The binder covers a largely nonpolar patch of its target, formed by the start of the target's chain, the end of a helix and the edge of a sheet, with a few charged side chains at the rim. The target is 1,4-dihydroxy-2-naphthoyl-CoA hydrolase from Bacteroidota, and the binder is a nanobody. Every structure and binding effect described here comes from computation, and none was measured.

Target sequence: MLNTSIPLEQLNAQSKNTLIEHLNIRYTEITESYIKGTMPVNPTTHQPLGLLHGGASAALAETLASVGANLTINPKTHYCVGLEINANHIKSVKDGIVTGIATPLHMGRTTQVWEIRISNEDNKLLCISRMTVAVMAKK

Starting nanobody: EVQLVESGGGLVQPGGSLRLSCVGSGRTSNIFSMGWYRQAPGQEPEFLARIIGLDNTFYADSVKGRFTISRDLAKSTVYLQMDYLKPEDTAVYYCNAGLLRSRDPAWGQGTQVTVSS

Predicted structure:
């Protein structure tokens, strides 16, 4: 279970003046088992042909897994570093809102693996990602 | 599938202590976190404490310093030590578990704790 004691409003406020804000990514749900967020499909997230940019999807995936991983550690003693993300783009979309859900696949002492599924408003899969996270001790 | 069973609830006087246990069975290797919630009648469930991974513990402010979560990793068991109990701690206490590869957590059936003179 993720640390659910943080209000979503506070978590979203931390996105100010970051790439997350520029993409208009919003966290919408944190549960014992996953983190969920949204990203609009519009000119700020389009690629040149007017479809959702694959890199924007990868950024949504990385954001959700990164935040999810940080909600599993004590930030006074540890921090998380992304090691690898992959993204497989299954279906295109040109407008609306996409939803990503990040769930843990592996929770080791020093390494975590997360799966991120991104879907359109009809719940059709658009992108599937896996992210490897290193858990580092602070000095 | 994971099943959770709570025990250790009961009636206790104000200022007293109780230790709750939650025993997991089934596919317990899928458990990555275990935690405790409570619910009084007509109220929303309240998060109390959680342990994630090996030893990362989190507490609600309302119980910090009075409640202690711990686990026995070999037995897929989590404990909630509750000290200095107050009448406002009266509720049904639930254990839950976050599961790898699942959007749905496992929940126990609950155990009643009543703090009364």
């Amino acid at each position: 279970m993720l640390n659910t004691s943080i209000p979503l409003e506070q978590l979203n406020a931390q996105s100010k003046n970051t790439l997350i804000e520029h993409l208009n990514i919003r966290y919408t749900e944190i549960t014992e088992s996953y983190i969920k967020g949204t990203m609009p499909v519009n000119p700020t997230t389009h690629q040149p042909l007017g479809l959702l940019h694959g890199g924007a999807s990868a950024a949504l995936a990385e954001t959700l897994a990164s935040v999810g991983a940080n909600l599993t550690i004590n930030p006074k003693t540890h921090y998380c570093v992304g090691l690898e993300i992959n993204a497989n783009h299954i279906k295109s979309v040109k407008d609306g809102i996409v939803t990503g859900i990040a769930t843990p696949l592996h929770m080791g002492r020093t390494t975590q693996v997360w799966e991120i599924r991104i879907s359109n408003e009809d719940n059709k899969l658009l992108c599937i990602s896996r992210m490897t996270v290193a858990v580092m001790a602070k000095k | 599938e994971v099943q959770l069973v709570e025990s250790g609830g009961g009636l206790v006087q104000p200022g007293g202590s109780l230790r709750l246990s939650c025993v997991g069975s089934g596919r317990t290797s899928n458990i990555f976190s275990m935690g405790w919630y409570r619910q009084a009648p007509g109220q929303e469930p309240e998060f109390l404490a959680r342990i994630i991974g090996l030893d990362n513990t989190f507490y609600a402010d309302s119980v910090k310093g009075r409640f202690t979560i711990s686990r026995d990793l070999a037995k897929s068991t989590v404990y909630l030590q509750m000290d200095y109990l107050k009448p406002e701690d009266t509720a049904v206490y639930y254990c839950n578990a976050g599961l790898l590869r699942s959007r749905d957590p496992a929940w126990g059936q609950g155990t009643q704790v009543t703090v009364s003179s």

Nanobody residues are numbered sequentially, without an antibody numbering scheme. Each candidate adds its mutations to the best design so far, initially the starting nanobody, and is compared with it.

What do I52L and L100M do together? Ile52 in CDR2 touches target Met1, Leu2 and Thr72, while Leu100 in CDR3 lies along target Pro104, Leu105, His106 and Met107.

Prediction: The effect is strongly negative, and no reliable binding mode emerges. Both replacements are hydrophobic, so side-chain shape may matter at one or both sites.

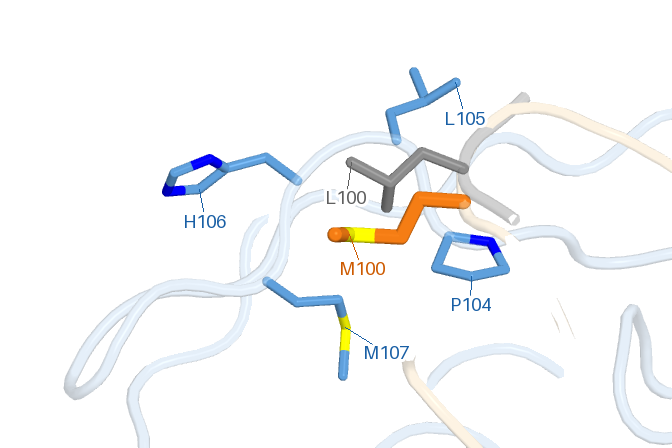
L100M beside target Pro104 to Met107, with the old side chain gray, the new one orange and target residues blue. Here and below, any dashes link polar atoms that lie close in one sampled model; a bond that most other predictions lack is treated as absent in the text.

How does F32W fare with R101K? Phe32 in CDR1 rests against target Pro104 and Met107. Arg101 in CDR3 forms a backbone-to-backbone hydrogen bond with that same proline.

Prediction: A large negative effect, with the nanobody's placement uncertain. Lysine keeps both the charge and the backbone groups, and the larger ring cannot be judged apart from it, so the cause is unclear.

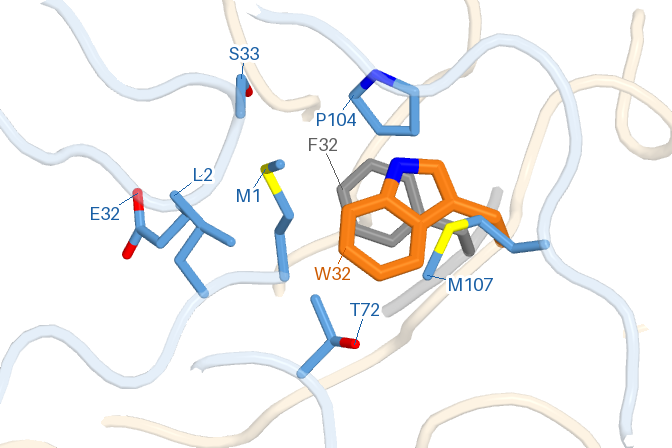
F32W with target Met1, Thr72, Pro104 and Met107.

What follows from R50V and P105Y? Arg50 in CDR2 contacts target Met1, and Pro105 in CDR3 sits against target Glu32.

Prediction: This pair is strongly negative and yields no dependable complex. Valine may be too short to reach the methionine, and removing proline may loosen CDR3.

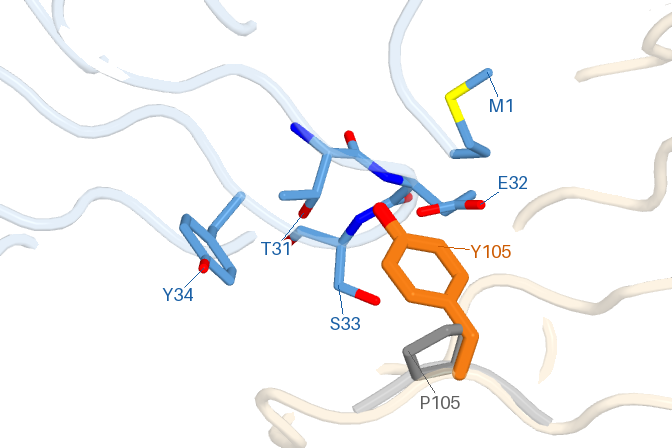
P105Y overlaid on the starting pose, near target Glu32, Ser33 and Tyr34.

What if F32V is combined with R103V? Phe32 meets target Pro104 and Met107, while Arg103 in CDR3 lies against target Tyr34 and Ile101.

Prediction: The effect is negative and large, with no settled orientation. Two small valines probably cover less nonpolar surface than a ring and a long chain. The starting nanobody remains the best design so far.

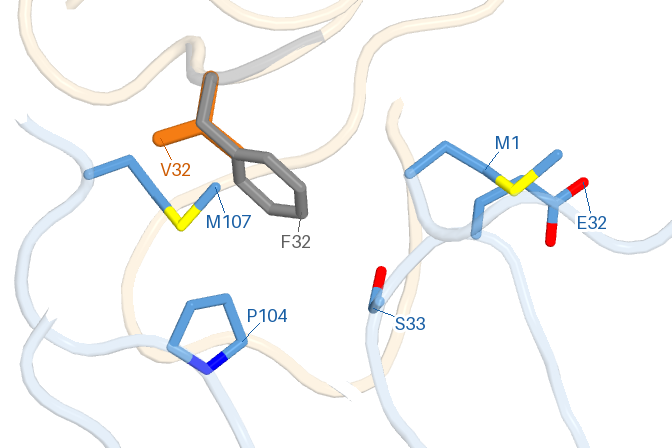
F32V overlaid on the starting pose, near target Met1, Pro104 and Met107.

How do L54Y and N96I change things? Leu54 in CDR2 only grazes target Arg109. Asn96, at the base of CDR3, hydrogen-bonds to target Glu32.

Prediction: The effect is positive, and both mutations are carried forward. Ile96 rests against target Glu32 in place of the hydrogen bond, and Tyr54 remains marginal. Binder Ile52 loses target Leu2, and binder Pro105 loses target Glu32. Nonpolar packing at position 96 is a plausible source of the gain, though neither mutation is tested alone.

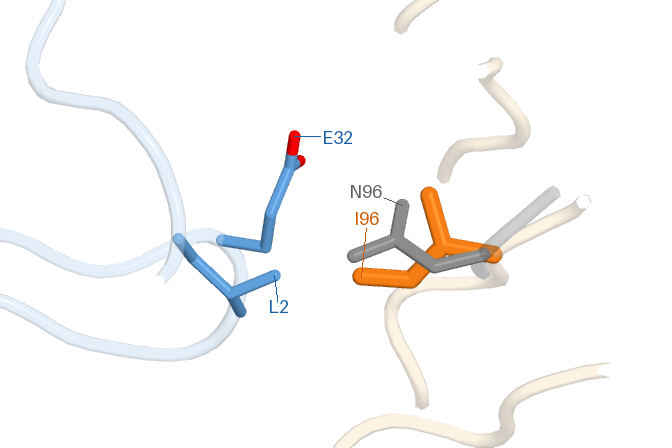
N96I with target Leu2 and Glu32.

What comes of two glutamines, Y54Q and R101Q? Tyr54 brushes target Arg109. Arg101 has its backbone bond to target Pro104 and, in this design, also touches target Leu105.

Prediction: Negative, so neither is kept. Gln101 preserves both contacts, while Gln54 has no persistent partner. So small a change in contacts does little to explain the result.

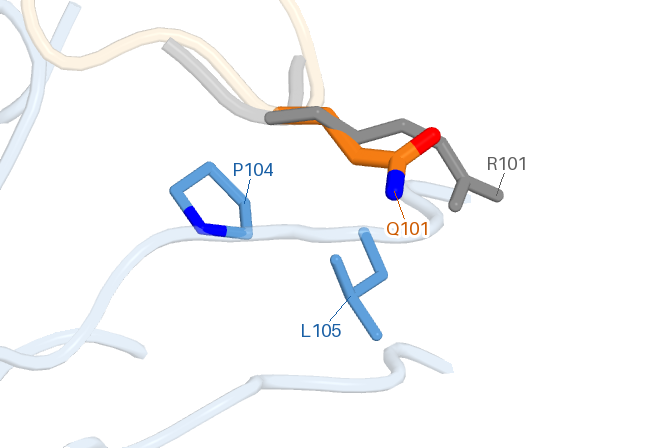
R101Q with target Pro104 and Leu105.

How does the nanobody respond to L100V and R103P? Leu100 covers target Pro104, Leu105 and His106. Arg103 touches target Tyr34 and Ile101 but sits near the like-charged target Arg117.

Prediction: The effect is strongly negative, and the complex cannot be placed with confidence. Any relief from charge repulsion may be outweighed by valine's shorter reach or proline's constraint on the loop.

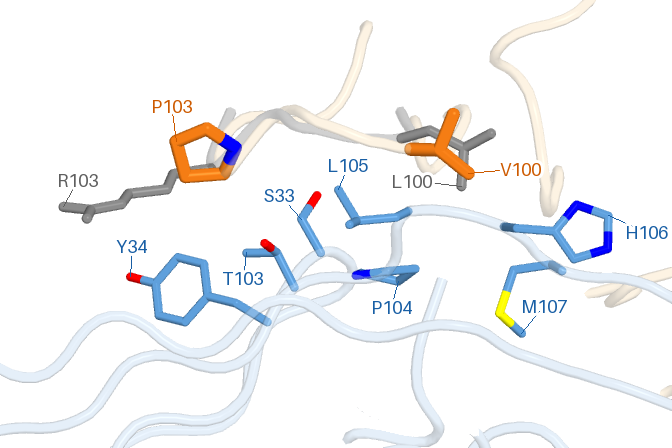
L100V and R103P with target Tyr34 and Thr103 to Met107.

What about S33G with S102E? In the best design so far, binder Ser33 in CDR1 has no stable target contact, and binder Ser102 in CDR3 lightly touches target Ser33 and Thr103.

Prediction: A positive effect makes this the best design so far. Gly33 only skims target Met1, and Glu102 skims target Ser33. Elsewhere, binder Arg50 gains hydrogen bonds to the backbone of target Met1 and Thr72, and binder Ile52 reaches target Met107, although binder Arg103 leaves target Ile101. The benefit may be indirect, with the loops settling differently.

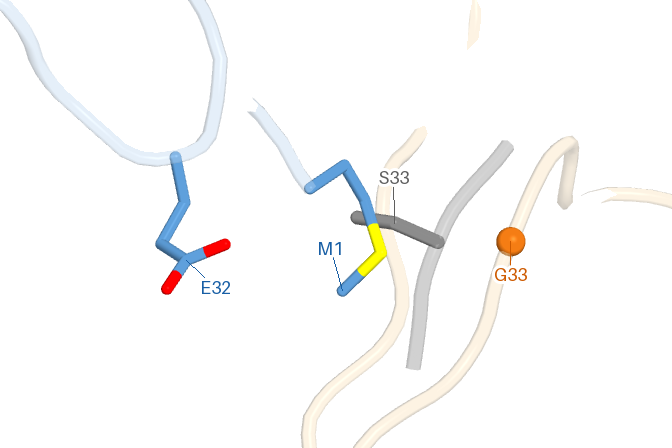
S33G with target Met1 and Glu32.

What does F32W do on this background, paired with D104H? Phe32 now contacts target Met1, Pro104 and Met107. Asp104 in CDR3 has only a glancing contact with target Ser33.

Prediction: Here the effect is positive, and both mutations stay. Trp32 keeps all three contacts and adds target Leu2 and Thr72, while binder Ile52 loses target Met107. His104 remains peripheral. The larger ring probably bridges the nonpolar patch more fully. Its earlier negative result came with a different partner and background, so that result does not rule out tryptophan.

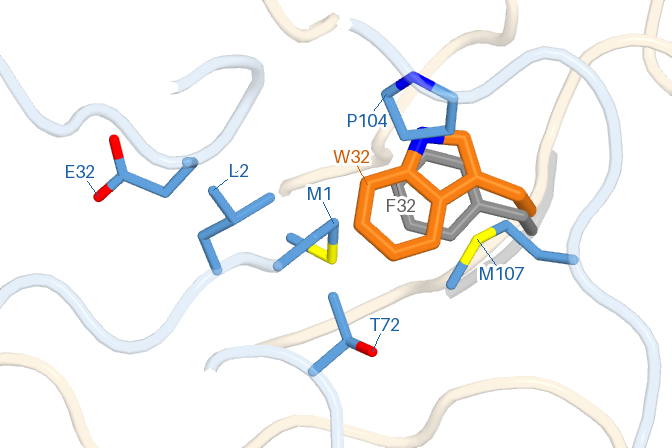
F32W among target Met1, Leu2, Thr72, Pro104 and Met107.

Where do W32L and I52V lead? Trp32 spans target Met1, Leu2, Thr72, Pro104 and Met107, and Ile52 also leans on that threonine.

Prediction: To a strongly negative effect, with no trustworthy binding mode. Shrinking two side chains that meet the same part of the target may leave a gap.

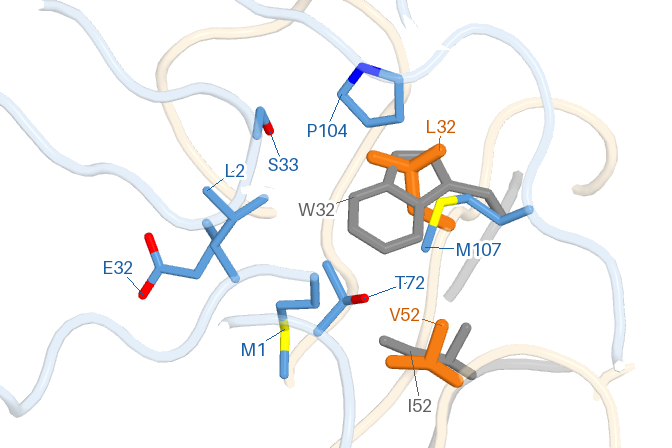
W32L and I52V with target Met1, Leu2, Thr72, Pro104 and Met107.

What is the effect of R50I and Y54W? Arg50 lies against target Met1 and hydrogen-bonds to its backbone. Tyr54 no longer has a consistent target contact.

Prediction: It is large and negative, and the nanobody's position is unresolved. Isoleucine cannot donate a side-chain hydrogen bond, which is a likely cost, though the tryptophan may contribute too.

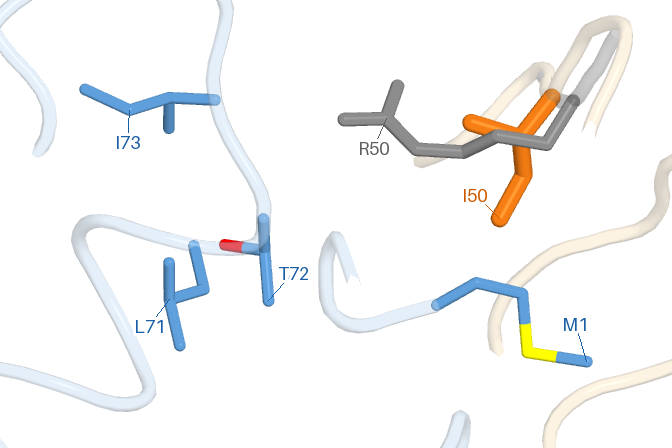
R50I with target Met1, Leu71, Thr72 and Ile73.

How does L100M behave alongside R103H? Leu100 covers target Pro104 to His106, and Arg103 rests on target Tyr34, still close to target Arg117.

Prediction: The combination is strongly negative. His103 touches target Tyr34 and Ile101 without the like-charge pairing, but Met100 retains only target Leu105, and binder Trp32 loses target Thr72. Branched leucine seems to fit this stretch better than flexible methionine, in line with the earlier L100M candidate.

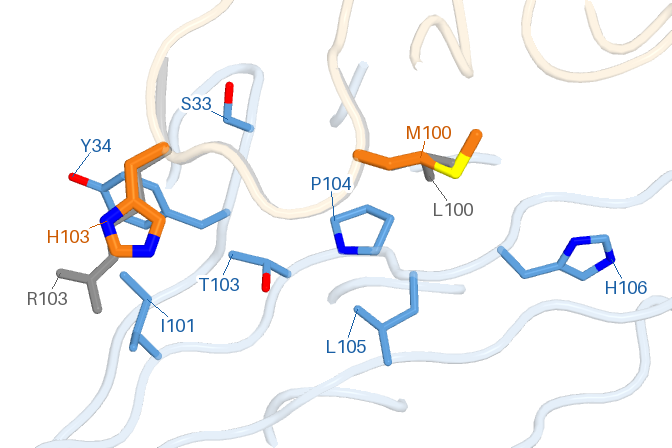
L100M and R103H with target Tyr34, Ile101 and Pro104 to His106.

What happens with W32F and N56G? Trp32 reaches from target Met1 and Leu2 across to Met107. Asn56 in CDR2 hydrogen-bonds to the backbone of target Thr72.

Prediction: A strongly negative effect results. Phe32 gives up target Leu2 and Thr72, and Gly56 makes no lasting contact, although binder Tyr54 now rests against target Arg109. Losing two holds on the threonine probably outweighs that gain.

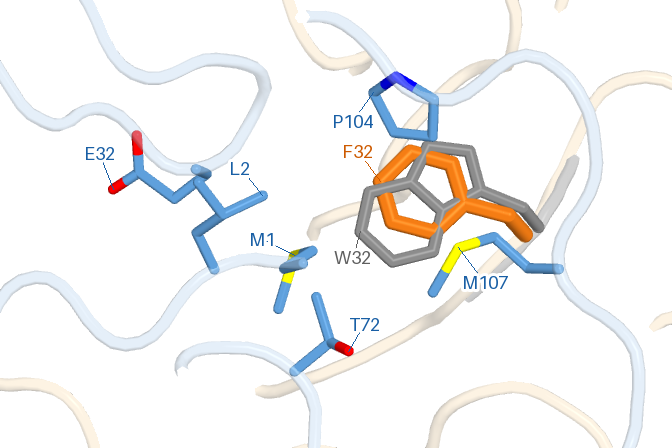
W32F with target Met1, Leu2, Thr72, Pro104 and Met107.

How do R50L and G98N fare? Arg50 both touches and hydrogen-bonds to target Met1, which Gly98 in CDR3 just brushes.

Prediction: Their effect is strongly negative, leaving no credible arrangement of the complex. Leucine, like valine and isoleucine, lacks arginine's reach and hydrogen-bond donors. A new side chain at position 98 might also crowd the methionine.

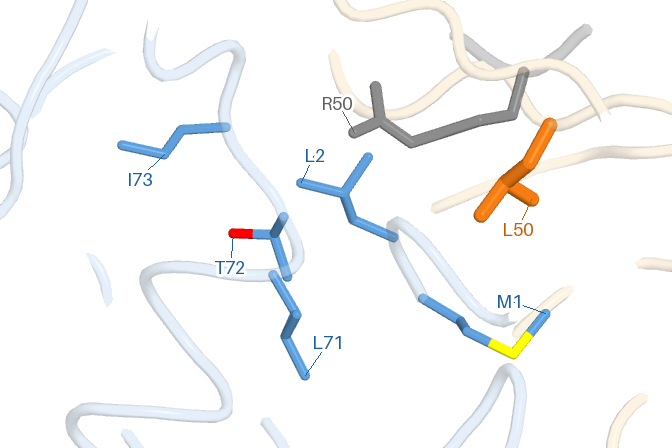
R50L with target Met1, Leu2, Leu71, Thr72 and Ile73.

What do N56S and R101Y bring? Asn56 bonds to the backbone of target Thr72, while Arg101 bonds to target Pro104 and touches target Leu105.

Prediction: The effect is negative. Tyr101 keeps both contacts, as glutamine did, but Ser56 finds no regular partner. Serine may be too short to make asparagine's hydrogen bond.

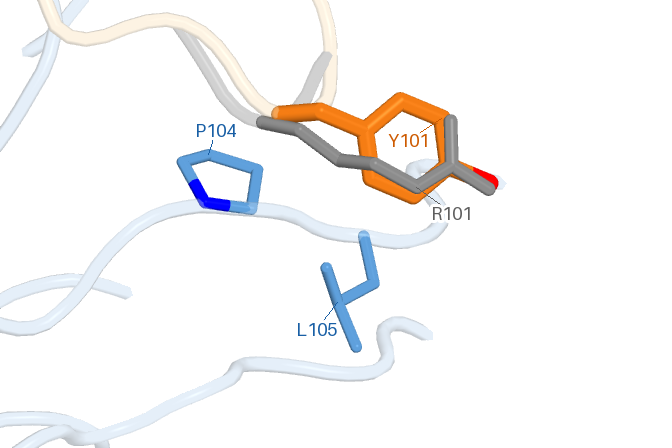
R101Y with target Pro104 and Leu105.

What if L100H and R101H place two histidines side by side? Leu100 covers target Pro104 to His106, and Arg101 supplies the backbone bond and a contact with target Leu105.

Prediction: A large negative effect, and no well-defined complex. A polar ring may be a poor substitute for leucine against proline and leucine, though the two mutations cannot be separated.

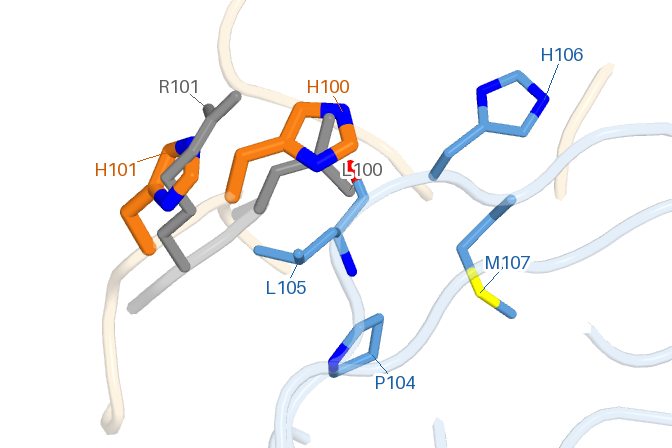
L100H and R101H with target Pro104 to Met107.

What results from R101F and R103L? Arg101 engages target Pro104 and Leu105, while Arg103 touches target Tyr34 near target Arg117.

Prediction: The effect is strongly negative. Phe101 still touches target Leu105 but loses the backbone bond, and Leu103 keeps target Tyr34 without the charge repulsion. The missing bond suggests that CDR3 has shifted against the strand.

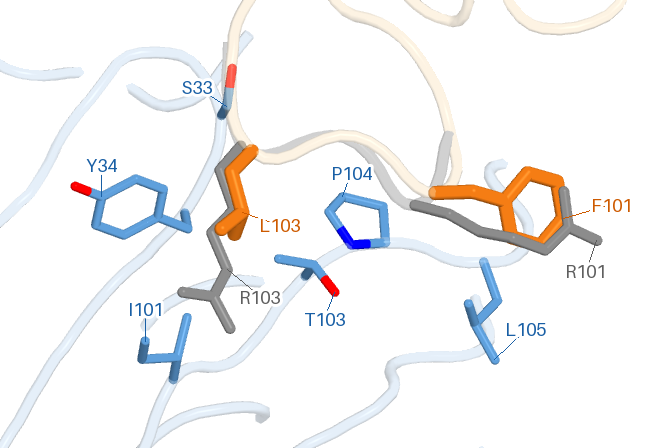
R101F and R103L with target Tyr34, Pro104 and Leu105.

The best design overall carries F32W, S33G, L54Y, N96I, S102E and D104H. It is predicted to be far better than the start, with moderate confidence in the modelled interface.

Final nanobody: EVQLVESGGGLVQPGGSLRLSCVGSGRTSNIWGMGWYRQAPGQEPEFLARIIGYDNTFYADSVKGRFTISRDLAKSTVYLQMDYLKPEDTAVYYCIAGLLRERHPAWGQGTQVTVSS

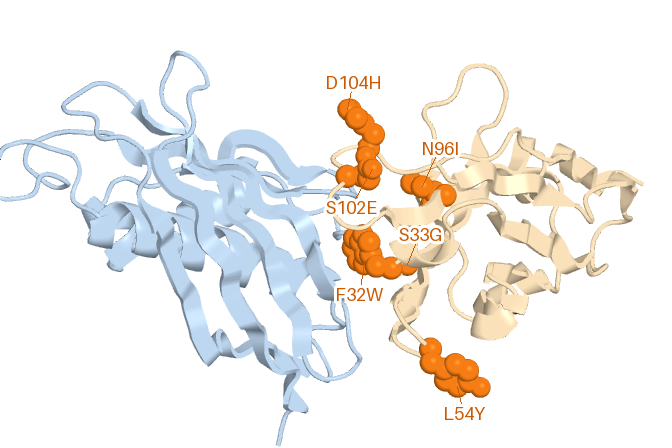
The final complex, with the target pale blue, the binder pale orange and side chains that differ from the start shown as orange spheres.

What does this target want from a binder? Because mutations come in pairs, each preference is an inference. The predictions favor a large aromatic at binder position 32, preferably tryptophan, spanning target Met1, Leu2, Thr72, Pro104 and Met107. They favor leucine at 100 along target Pro104 to His106, isoleucine at 52 against target Thr72, and isoleucine at 96 against target Met1 and Glu32.

Around this nonpolar core, they favor polar groups that reach the target's backbone: binder Arg50 to target Met1, binder Asn56 to target Thr72, and the main chain of binder Arg101 to target Pro104. Framework Tyr37, never mutated, adds a hydrogen bond to target Glu32.

The predictions argue against shrinking binder residues 32 or 56, making 50 aliphatic, or reshaping 100. Like charges remain close, with binder Arg103 near target Arg117 and binder Lys64 near target Lys76, yet every candidate that replaces binder Arg103 or Arg101 has a negative predicted effect. The predictions favor keeping both arginines and exploring lightly engaged positions such as 33, 54, 102 and 104.